Side-chain substitutions in a minibinder against a Bacillus ImmA/IrrE family metallo-endopeptidase

The starting design is a 70-residue minibinder of three helices, modelled against an ImmA/IrrE family metallo-endopeptidase from Bacillus. All structures and effects on binding described here come from prediction, not from experiment.

Target sequence: MNIFIVQHEKRTCMTEICGVYVISIDSRSDPFQQRCELAHELWYILIEGGNNAVMPHQWKQYQEYKANYFSYHFCIPTFMLKNLNLPADQNKAALLVADIFKVTCEFAKRRLGLYYNKIKYH

Starting binder sequence: MKEVIKDLLDIQKKAKKAAGDDSPEAKEWIEMLEEIAEVDDDEEFAKKLVKLAKKVFKYIKEEDDEADDQ

Predicted starting complex, target first:
């Protein structure tokens, strides 16, 4: 699999040409958005080359959900969370994680929800 | 694109330091990011980046499988 990754002042996209994947990340986006967009495109590469244009609509929605799930873990790996002294208050924990990992508070809150859900059942 | 990885590397190094995390997983993660940040060849950069993504996918799968055992 041949993959080329570029940055452009245009909308983030991915294209396959003759078995070569080209990822284009919008350089106008803030750094957090660029990290998320990279993770998103990497997910589509992992699932057999990531050309969303040929997928059924319902399959595309499911893969988009999984791409978001992947990006939460890519930006904030579980092993990076487990040793942090997180406040018990969910909002304070989200603010700390957002500051440490340079993501939005909403992104951090969703990531922590996934994290606490899993450690609660281990 | 290297700027995105260097940004991520800086963040993850600071997070590891803040947690005092000496786990093998954290060390390997940082090493992989450092390797990617040093690559000048676009094809090698992309290969290492896919390797990083596969690592994340493996962690997610292992974590989800452990949760299902509960």
């Amino acid at each position: 699999m041949n993959i080329f990754i570029v940055q452009h002042e245009k909308r983030t996209c991915m294209t396959e040409i003759c078995g070569v994947y080209v990822i284009s990340i919008d350089s106008r986006s803030d750094p957090f958005q660029q990290r998320c967009e990279l993770a998103h495109e990497l997910w589509y590469i992992l699932i057999e080359g990531g050309n969303n244009a040929v997928m059924p609509h319902q399959w595309k929605q499911y893969q988009e959900y999984k791409a978001n799930y992947f990006s939460y873990h890519f930006c904030i790996p579980t092993f990076m969370l487990k040793n942090l002294n997180l406040p018990a208050d969910q909002n304070k924990a989200a603010l700390l994680v957002a500051d440490i990992f340079k993501v939005t508070c909403e992104f951090a809150k969703r990531r922590l929800g996934l994290y606490y859900n899993k450690i609660k059942y281990h | 694109m290297k700027e995105v990885i260097k940004d991520l590397l800086d963040i993850q190094k600071k997070a590891k330091k803040a947690a005092g995390d000496d786990s093998p997983e954290a060390k390997e993660w940082i090493e992989m990011l450092e390797e990617i940040a040093e690559v000048d060849d676009d094809e090698e950069f992309a290969k290492k980046l896919v390797k990083l993504a596969k690592k994340v996918f493996k962690y997610i799968k292992e974590e989800d499988d452990e949760a299902d055992d509960q």

The binder's first helix runs past target Arg35, Phe74 and Phe101, and its second rests on target Pro77 and Phe79. The third follows a long hydrophobic surface, from the strand bearing target Ile3 and Ile5, across Leu42 and Leu46, to Tyr69 and Phe70. Each variant is made from, and compared with, the best design so far, called the template.

The first variant combines A19G and E25R, and is predicted to stabilize the complex. Gly19, at the end of the first helix, gives up most of the alanine's contact with target Asn83 and Leu84, while Arg25 lies against target Phe79 as the glutamate did. Arginine can pair favorably with an aromatic ring, and glycine may ease the turn out of the helix, but their contributions cannot be separated. Both enter the template.

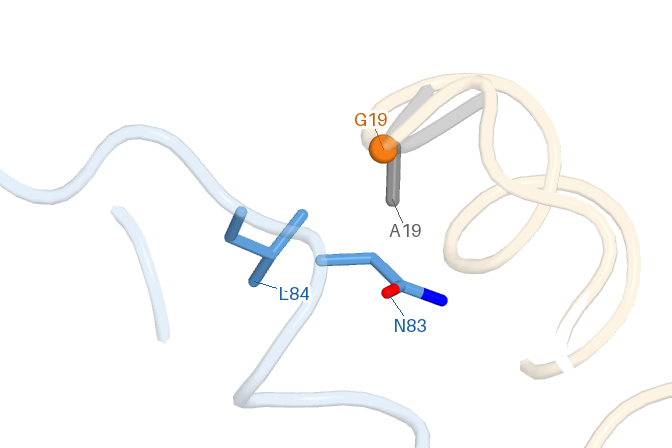
A19G beside target Asn83 and Leu84, with the old side chain in gray, the new in orange and target residues in blue. Dashes in these pictures mark polar contacts in a single prediction; the discussion ignores those that don't recur across predictions.

L52V, in the third helix, underperforms in silico. Leucine packs against target Phe74, whereas valine, one carbon shorter, only grazes the ring. Lost reach is the likely cause, perhaps compounded by valine's weaker preference for helices, and Leu52 stays.

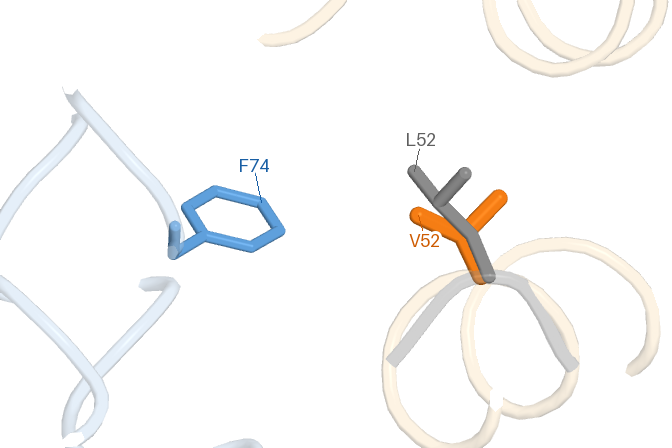
L52V and target Phe74.

With L8V and L49M together, predicted affinity decreases. Val8 retains the leucine's partners, target Arg35 and Phe74, though it offers them less surface. Met49 keeps target Leu38 and Leu42 but loses Ile5. Either could loosen the hydrophobic fit, and neither is kept.

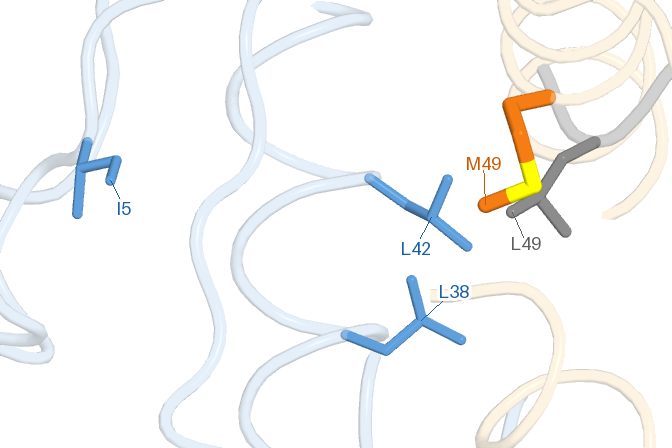
L49M with target Ile5, Leu38 and Leu42.

Pairing L8Q with L49M leaves predicted affinity essentially unchanged. Gln8 lies along target Arg35 and trades packing on Phe74 for a hydrogen bond to its backbone, while Met49 now touches target Ile5 and Leu38 but not Leu42. Since this variant differs from the previous one only at position 8, glutamine appears to suit that site better than valine, possibly because it reaches the backbone. The template is unaltered.

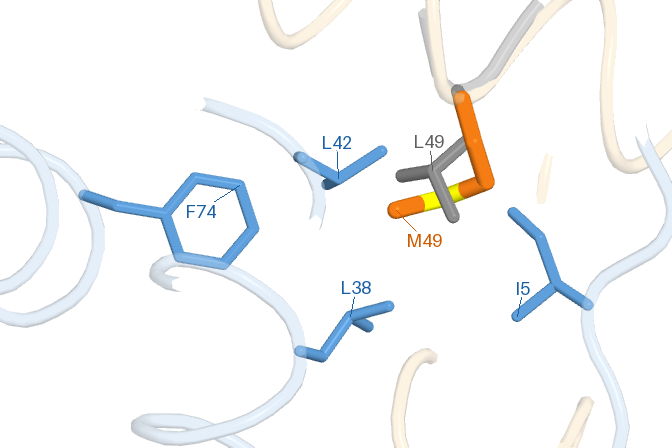
L49M with target Ile5, Leu38, Leu42 and Phe74.

For D68L, near the end of the third helix, the predicted effect is positive. The aspartate has no stable partner, whereas leucine settles against target Trp43, Lys66 and Tyr69, and nearby binder Ala67 also meets that tyrosine. Aromatic rings and the aliphatic stem of a lysine plausibly welcome a hydrocarbon side chain more than a carboxylate. Leu68 is carried forward.

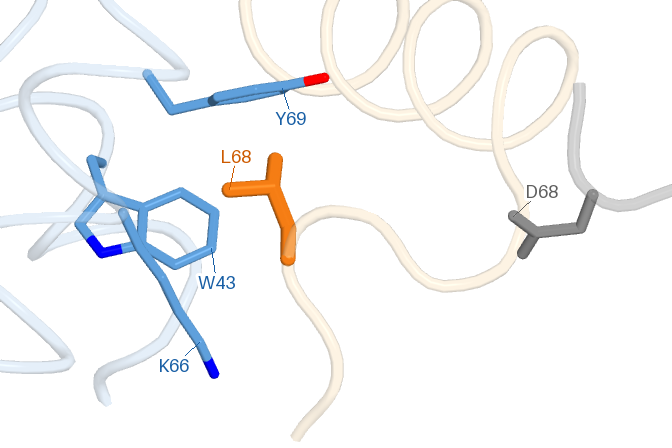
D68L with target Trp43, Lys66 and Tyr69, the old binder superimposed on the new pose.

The combination of L52I and Q70N is predicted to destabilize the complex. Ile52, like valine before it, scarcely reaches target Phe74, suggesting that a side chain branched next to the backbone has the wrong shape here. At the binder's C-terminus, Asn70 loses the glutamine's faint contacts with target Ile47, Gln63 and Lys66, which may also matter. Both substitutions are discarded.

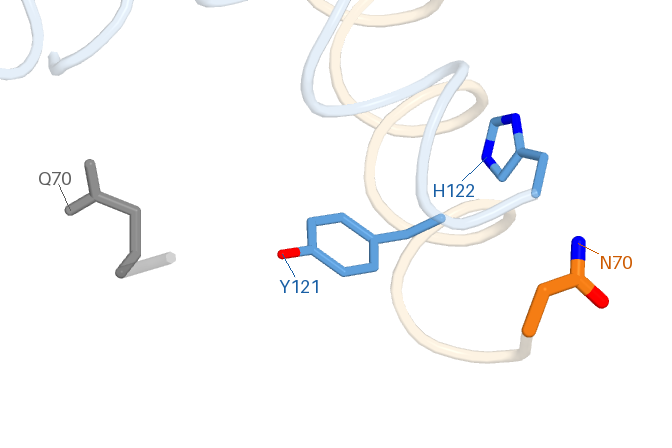
Q70N with target Tyr121 and His122, the old binder superimposed on the new pose.

When D7W is combined with D42Y, predicted affinity decreases sharply. Asp7, in the first helix, forms a salt bridge with target Arg35, which tryptophan abandons to lie against target Pro31 and Gln34. Position 42 stays marginal, brushing target Phe4 before and Ile5 after. The lost charge pair is the more evident explanation, although the tyrosine cannot be excluded, and both aspartates remain.

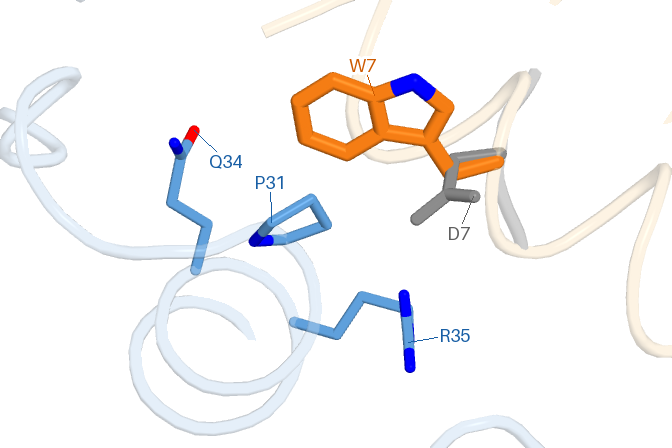
D7W with target Pro31, Gln34 and Arg35.

L8Y alone performs on a par with the template in silico. Tyrosine preserves the packing on target Arg35 and Phe74 and adds a hydrogen bond to the Phe74 backbone. Binder Val4 meanwhile loses contact with target Gln34 and Arg35, which may cancel the gain. The template keeps Leu8.

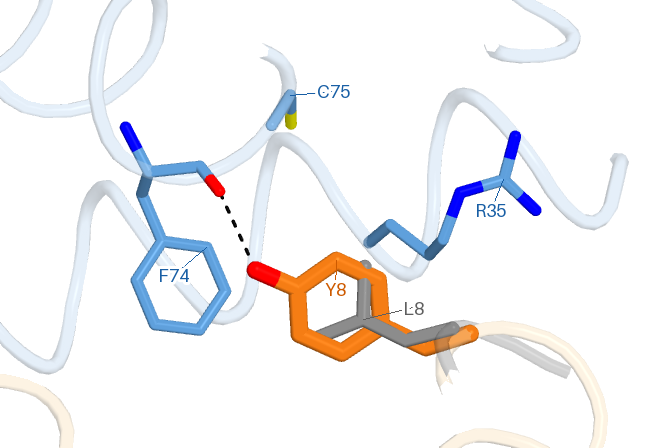
L8Y with target Arg35, Phe74 and Cys75.

The predicted effect of E63D, in the third helix, is negative. Glutamate both touches and hydrogen-bonds to target Thr78. Aspartate still touches it but loses that bond, and gains one from its own backbone to target Lys118. As the charge is the same, side-chain length probably makes the difference, and Glu63 is retained.

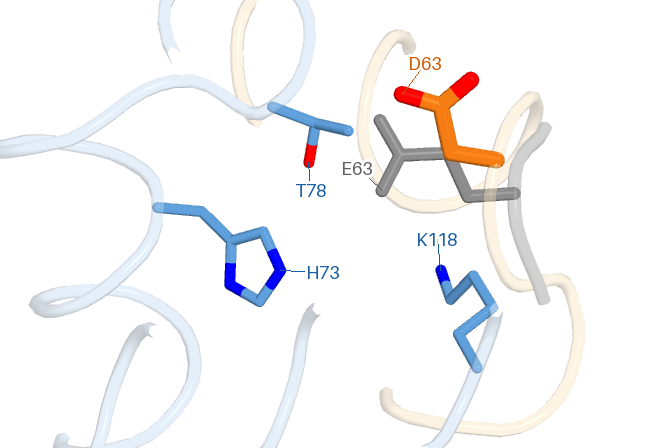
E63D with target His73, Thr78 and Lys118.

A variant carrying the reversion R25E along with L68F underperforms in silico. Glu25 still meets target Phe79, and Phe68 has the same partners as leucine, target Trp43, Lys66 and Tyr69. Binder Lys16 loses target Met80, but the contacts otherwise explain little. The cost could lie in the charge reversal or the bulkier ring, and neither is adopted.

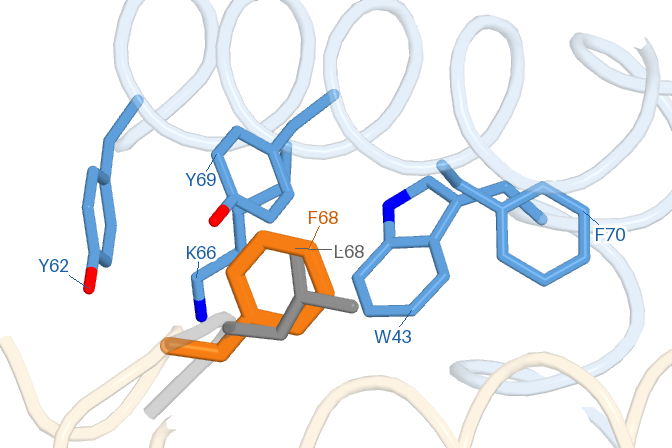
L68F with target Trp43, Tyr62, Lys66, Tyr69 and Phe70.

Introducing D42L and L68H is predicted to destabilize the complex. Leu42 is as peripheral to target Phe4 as the aspartate was. His68, however, holds none of the leucine's contacts with target Trp43, Lys66 and Tyr69. This echoes the original aspartate and suggests that polar side chains engage this patch poorly, although Leu42 may share the cost. The template stands.

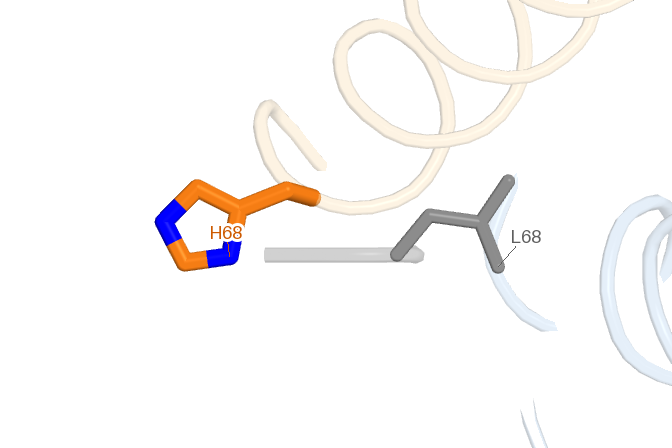
L68H, the old binder superimposed on the new pose, with no target residue near enough to be drawn.

Predicted affinity decreases with A46R and L68F. In the third helix, Ala46 fits against target Ile3 and Ile5, whereas arginine leaves both and merely brushes target Met1. Binder Leu49 also loses target Ile5 and Leu38. Phe68 keeps the leucine's partners and adds target Phe70. A long, charged residue seems ill suited to the hydrophobic strand, but phenylalanine is not cleared, since both variants containing it fall behind. Ala46 and Leu68 remain.

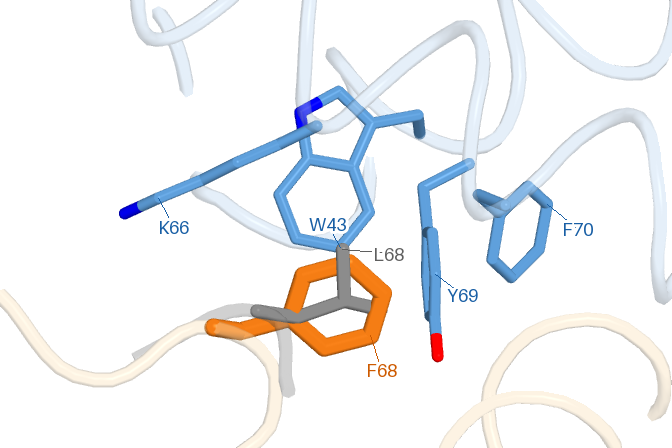
L68F with target Trp43, Lys66, Tyr69 and Phe70.

V4A and I30V, which each shorten a side chain, have a negative predicted effect. Ala4 retains only a trace of the valine's packing on target Gln34 and Arg35. Position 30, in the second helix, is barely within reach of target Met80 with either residue. Less buried surface, at the interface or inside the binder, may account for the result, and both are dropped.

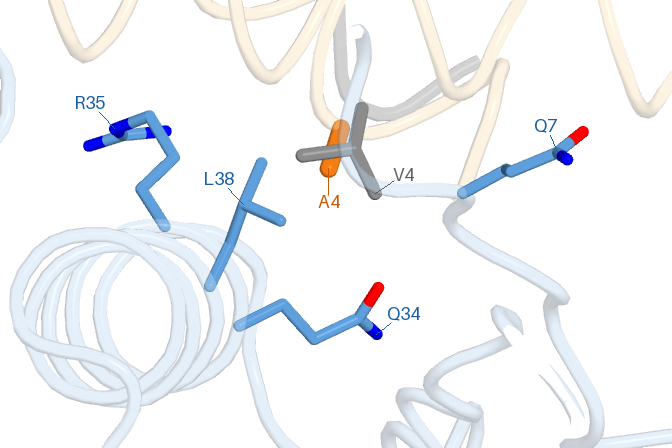
V4A with target Gln7, Gln34, Arg35 and Leu38.

Q12M together with E63D has no appreciable predicted effect. Met12 exchanges the glutamine's hydrogen bond to the backbone of target Cys75 for hydrophobic contact with target Pro77, Met80 and Phe101. Asp63 hardly touches target Thr78. Because E63D alone is unfavorable on the same template, methionine appears to compensate, probably by filling this nonpolar pocket. The pair is not taken forward.

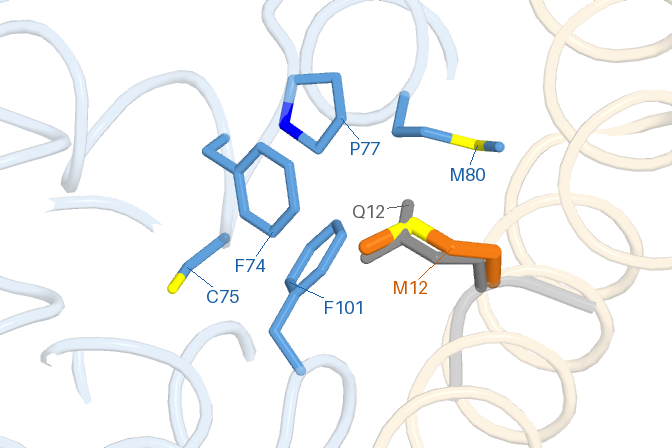
Q12M with target Phe74, Cys75, Pro77, Met80 and Phe101.

The variant with L8Y and V56G outperforms the template in silico. Tyr8 again packs on target Arg35 and Phe74 and bonds to the Phe74 backbone. Gly56, in the third helix, surrenders the valine's packing on target Phe70, His73 and Phe74, keeping only a slight touch on Phe70. Since L8Y alone is neutral, the gain points to V56G, at least in the presence of tyrosine. Lost contacts do not explain a gain, but the extra room may let the binder settle differently, as binder Ala15 and Ala26 now reach target Met80. Both substitutions join the template.

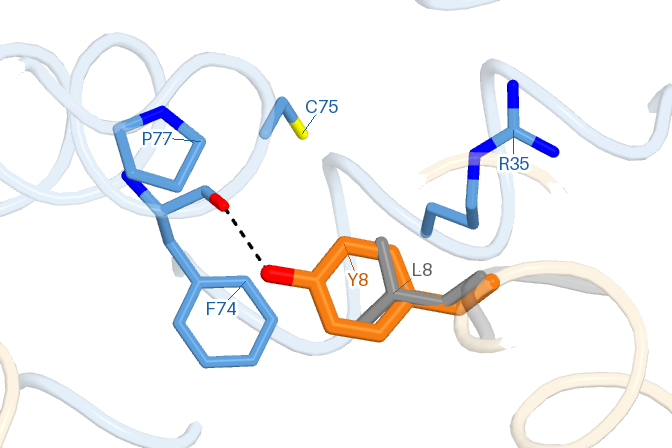
L8Y with target Arg35, Phe74, Cys75 and Pro77.

A26G with V50T is predicted to destabilize the complex. Gly26 largely withdraws from target Met80, and Thr50 replaces the valine's packing on target Ile45 with glancing contacts to Ile3, Ile45 and Leu46. Glycine may weaken the second helix, and a hydroxyl is a poor match for aliphatic neighbors, so either could be responsible. Neither is retained.

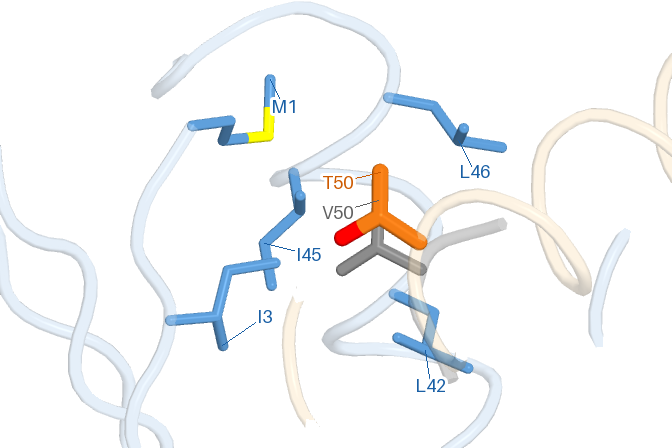
V50T with target Met1, Ile3, Leu42, Ile45 and Leu46.

For Y8I and E43H, predicted affinity decreases. Ile8 keeps target Arg35 but loses both the packing on Phe74 and the bond to its backbone. Position 43 makes only faint contacts, with target Asn2, Ile3 and Phe4 as glutamate and with Asn2 alone as histidine. The result resembles that with Val8 and hints that branching next to the backbone is unfavorable at position 8, though neither residue is examined alone. Tyr8 and Glu43 stay.

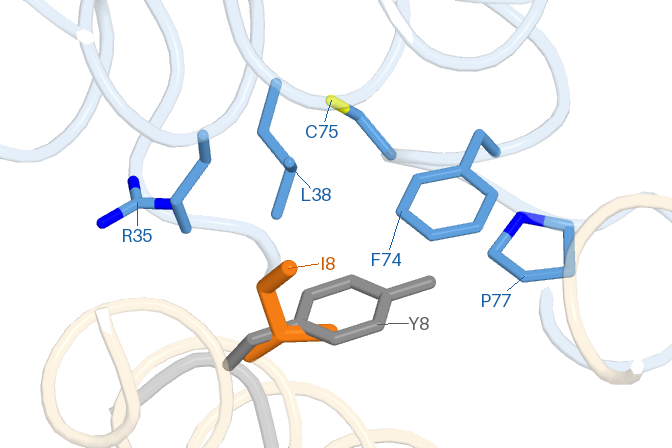
Y8I with target Arg35, Leu38, Phe74, Cys75 and Pro77.

A18L and Q70N neither stabilize nor destabilize the modelled complex appreciably. Ala18, in the first helix, just grazes target Leu84, whereas leucine extends to target Ile100. Asn70 rests against target His122, as glutamine does in this template. These outlying positions appear tolerant, unless their effects cancel, and the template is left as it is.

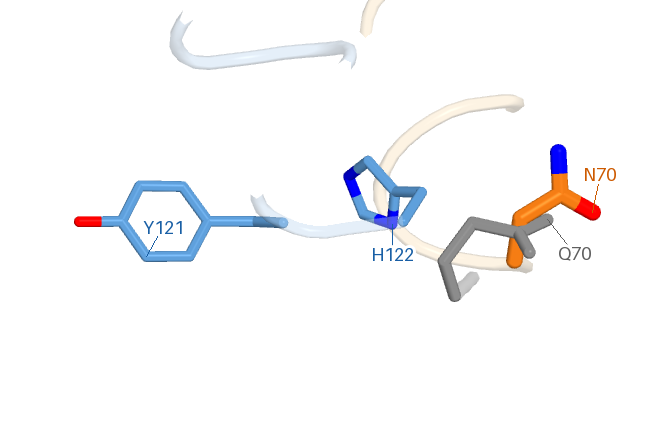
Q70N with target Tyr121 and His122.

The best design overall therefore carries L8Y, A19G, E25R, V56G and D68L. It outperforms the starting design in silico by a wide margin, and its interface is predicted with confidence.

Final binder sequence: MKEVIKDYLDIQKKAKKAGGDDSPRAKEWIEMLEEIAEVDDDEEFAKKLVKLAKKGFKYIKEEDDEALDQ

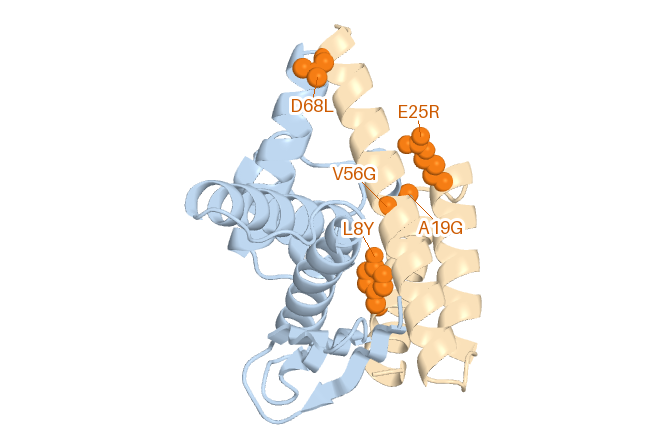
The final complex, with the target in pale blue, the binder in pale orange and side chains that differ from the start as orange spheres.

The predictions favor a binder that covers this target's hydrophobic surface with closely fitted side chains. Along the third helix, that means a small residue at 46 against target Ile3 and Ile5, aliphatic residues at 49 and 50, and leucine at 52 to reach target Phe74. Binder Phe57 and Ile60 continue the cover over target Trp43, Tyr69 and Phe70, and Trp29 meets target Phe79 and Met80, although these three are never varied. Position 8 accepts leucine, glutamine or tyrosine beside target Arg35 and Phe74, with tyrosine favored in combination with glycine at 56. Position 12 can either bond to the target backbone or supply nonpolar packing, and position 63 prefers a glutamate long enough to bond to target Thr78. Leucine is the favored residue at 68, although its contacts with the aromatic patch are not evident in the final model.

The predictions argue against valine or isoleucine at 52 and aspartate at 63. Less directly, because the substitutions come in pairs, they discourage valine or isoleucine at 8, arginine at 46, threonine at 50, histidine or phenylalanine at 68, and tryptophan in place of Asp7 near target Arg35. Added contacts alone are an unreliable guide, since a well-placed small residue can serve the modelled complex better than a larger one.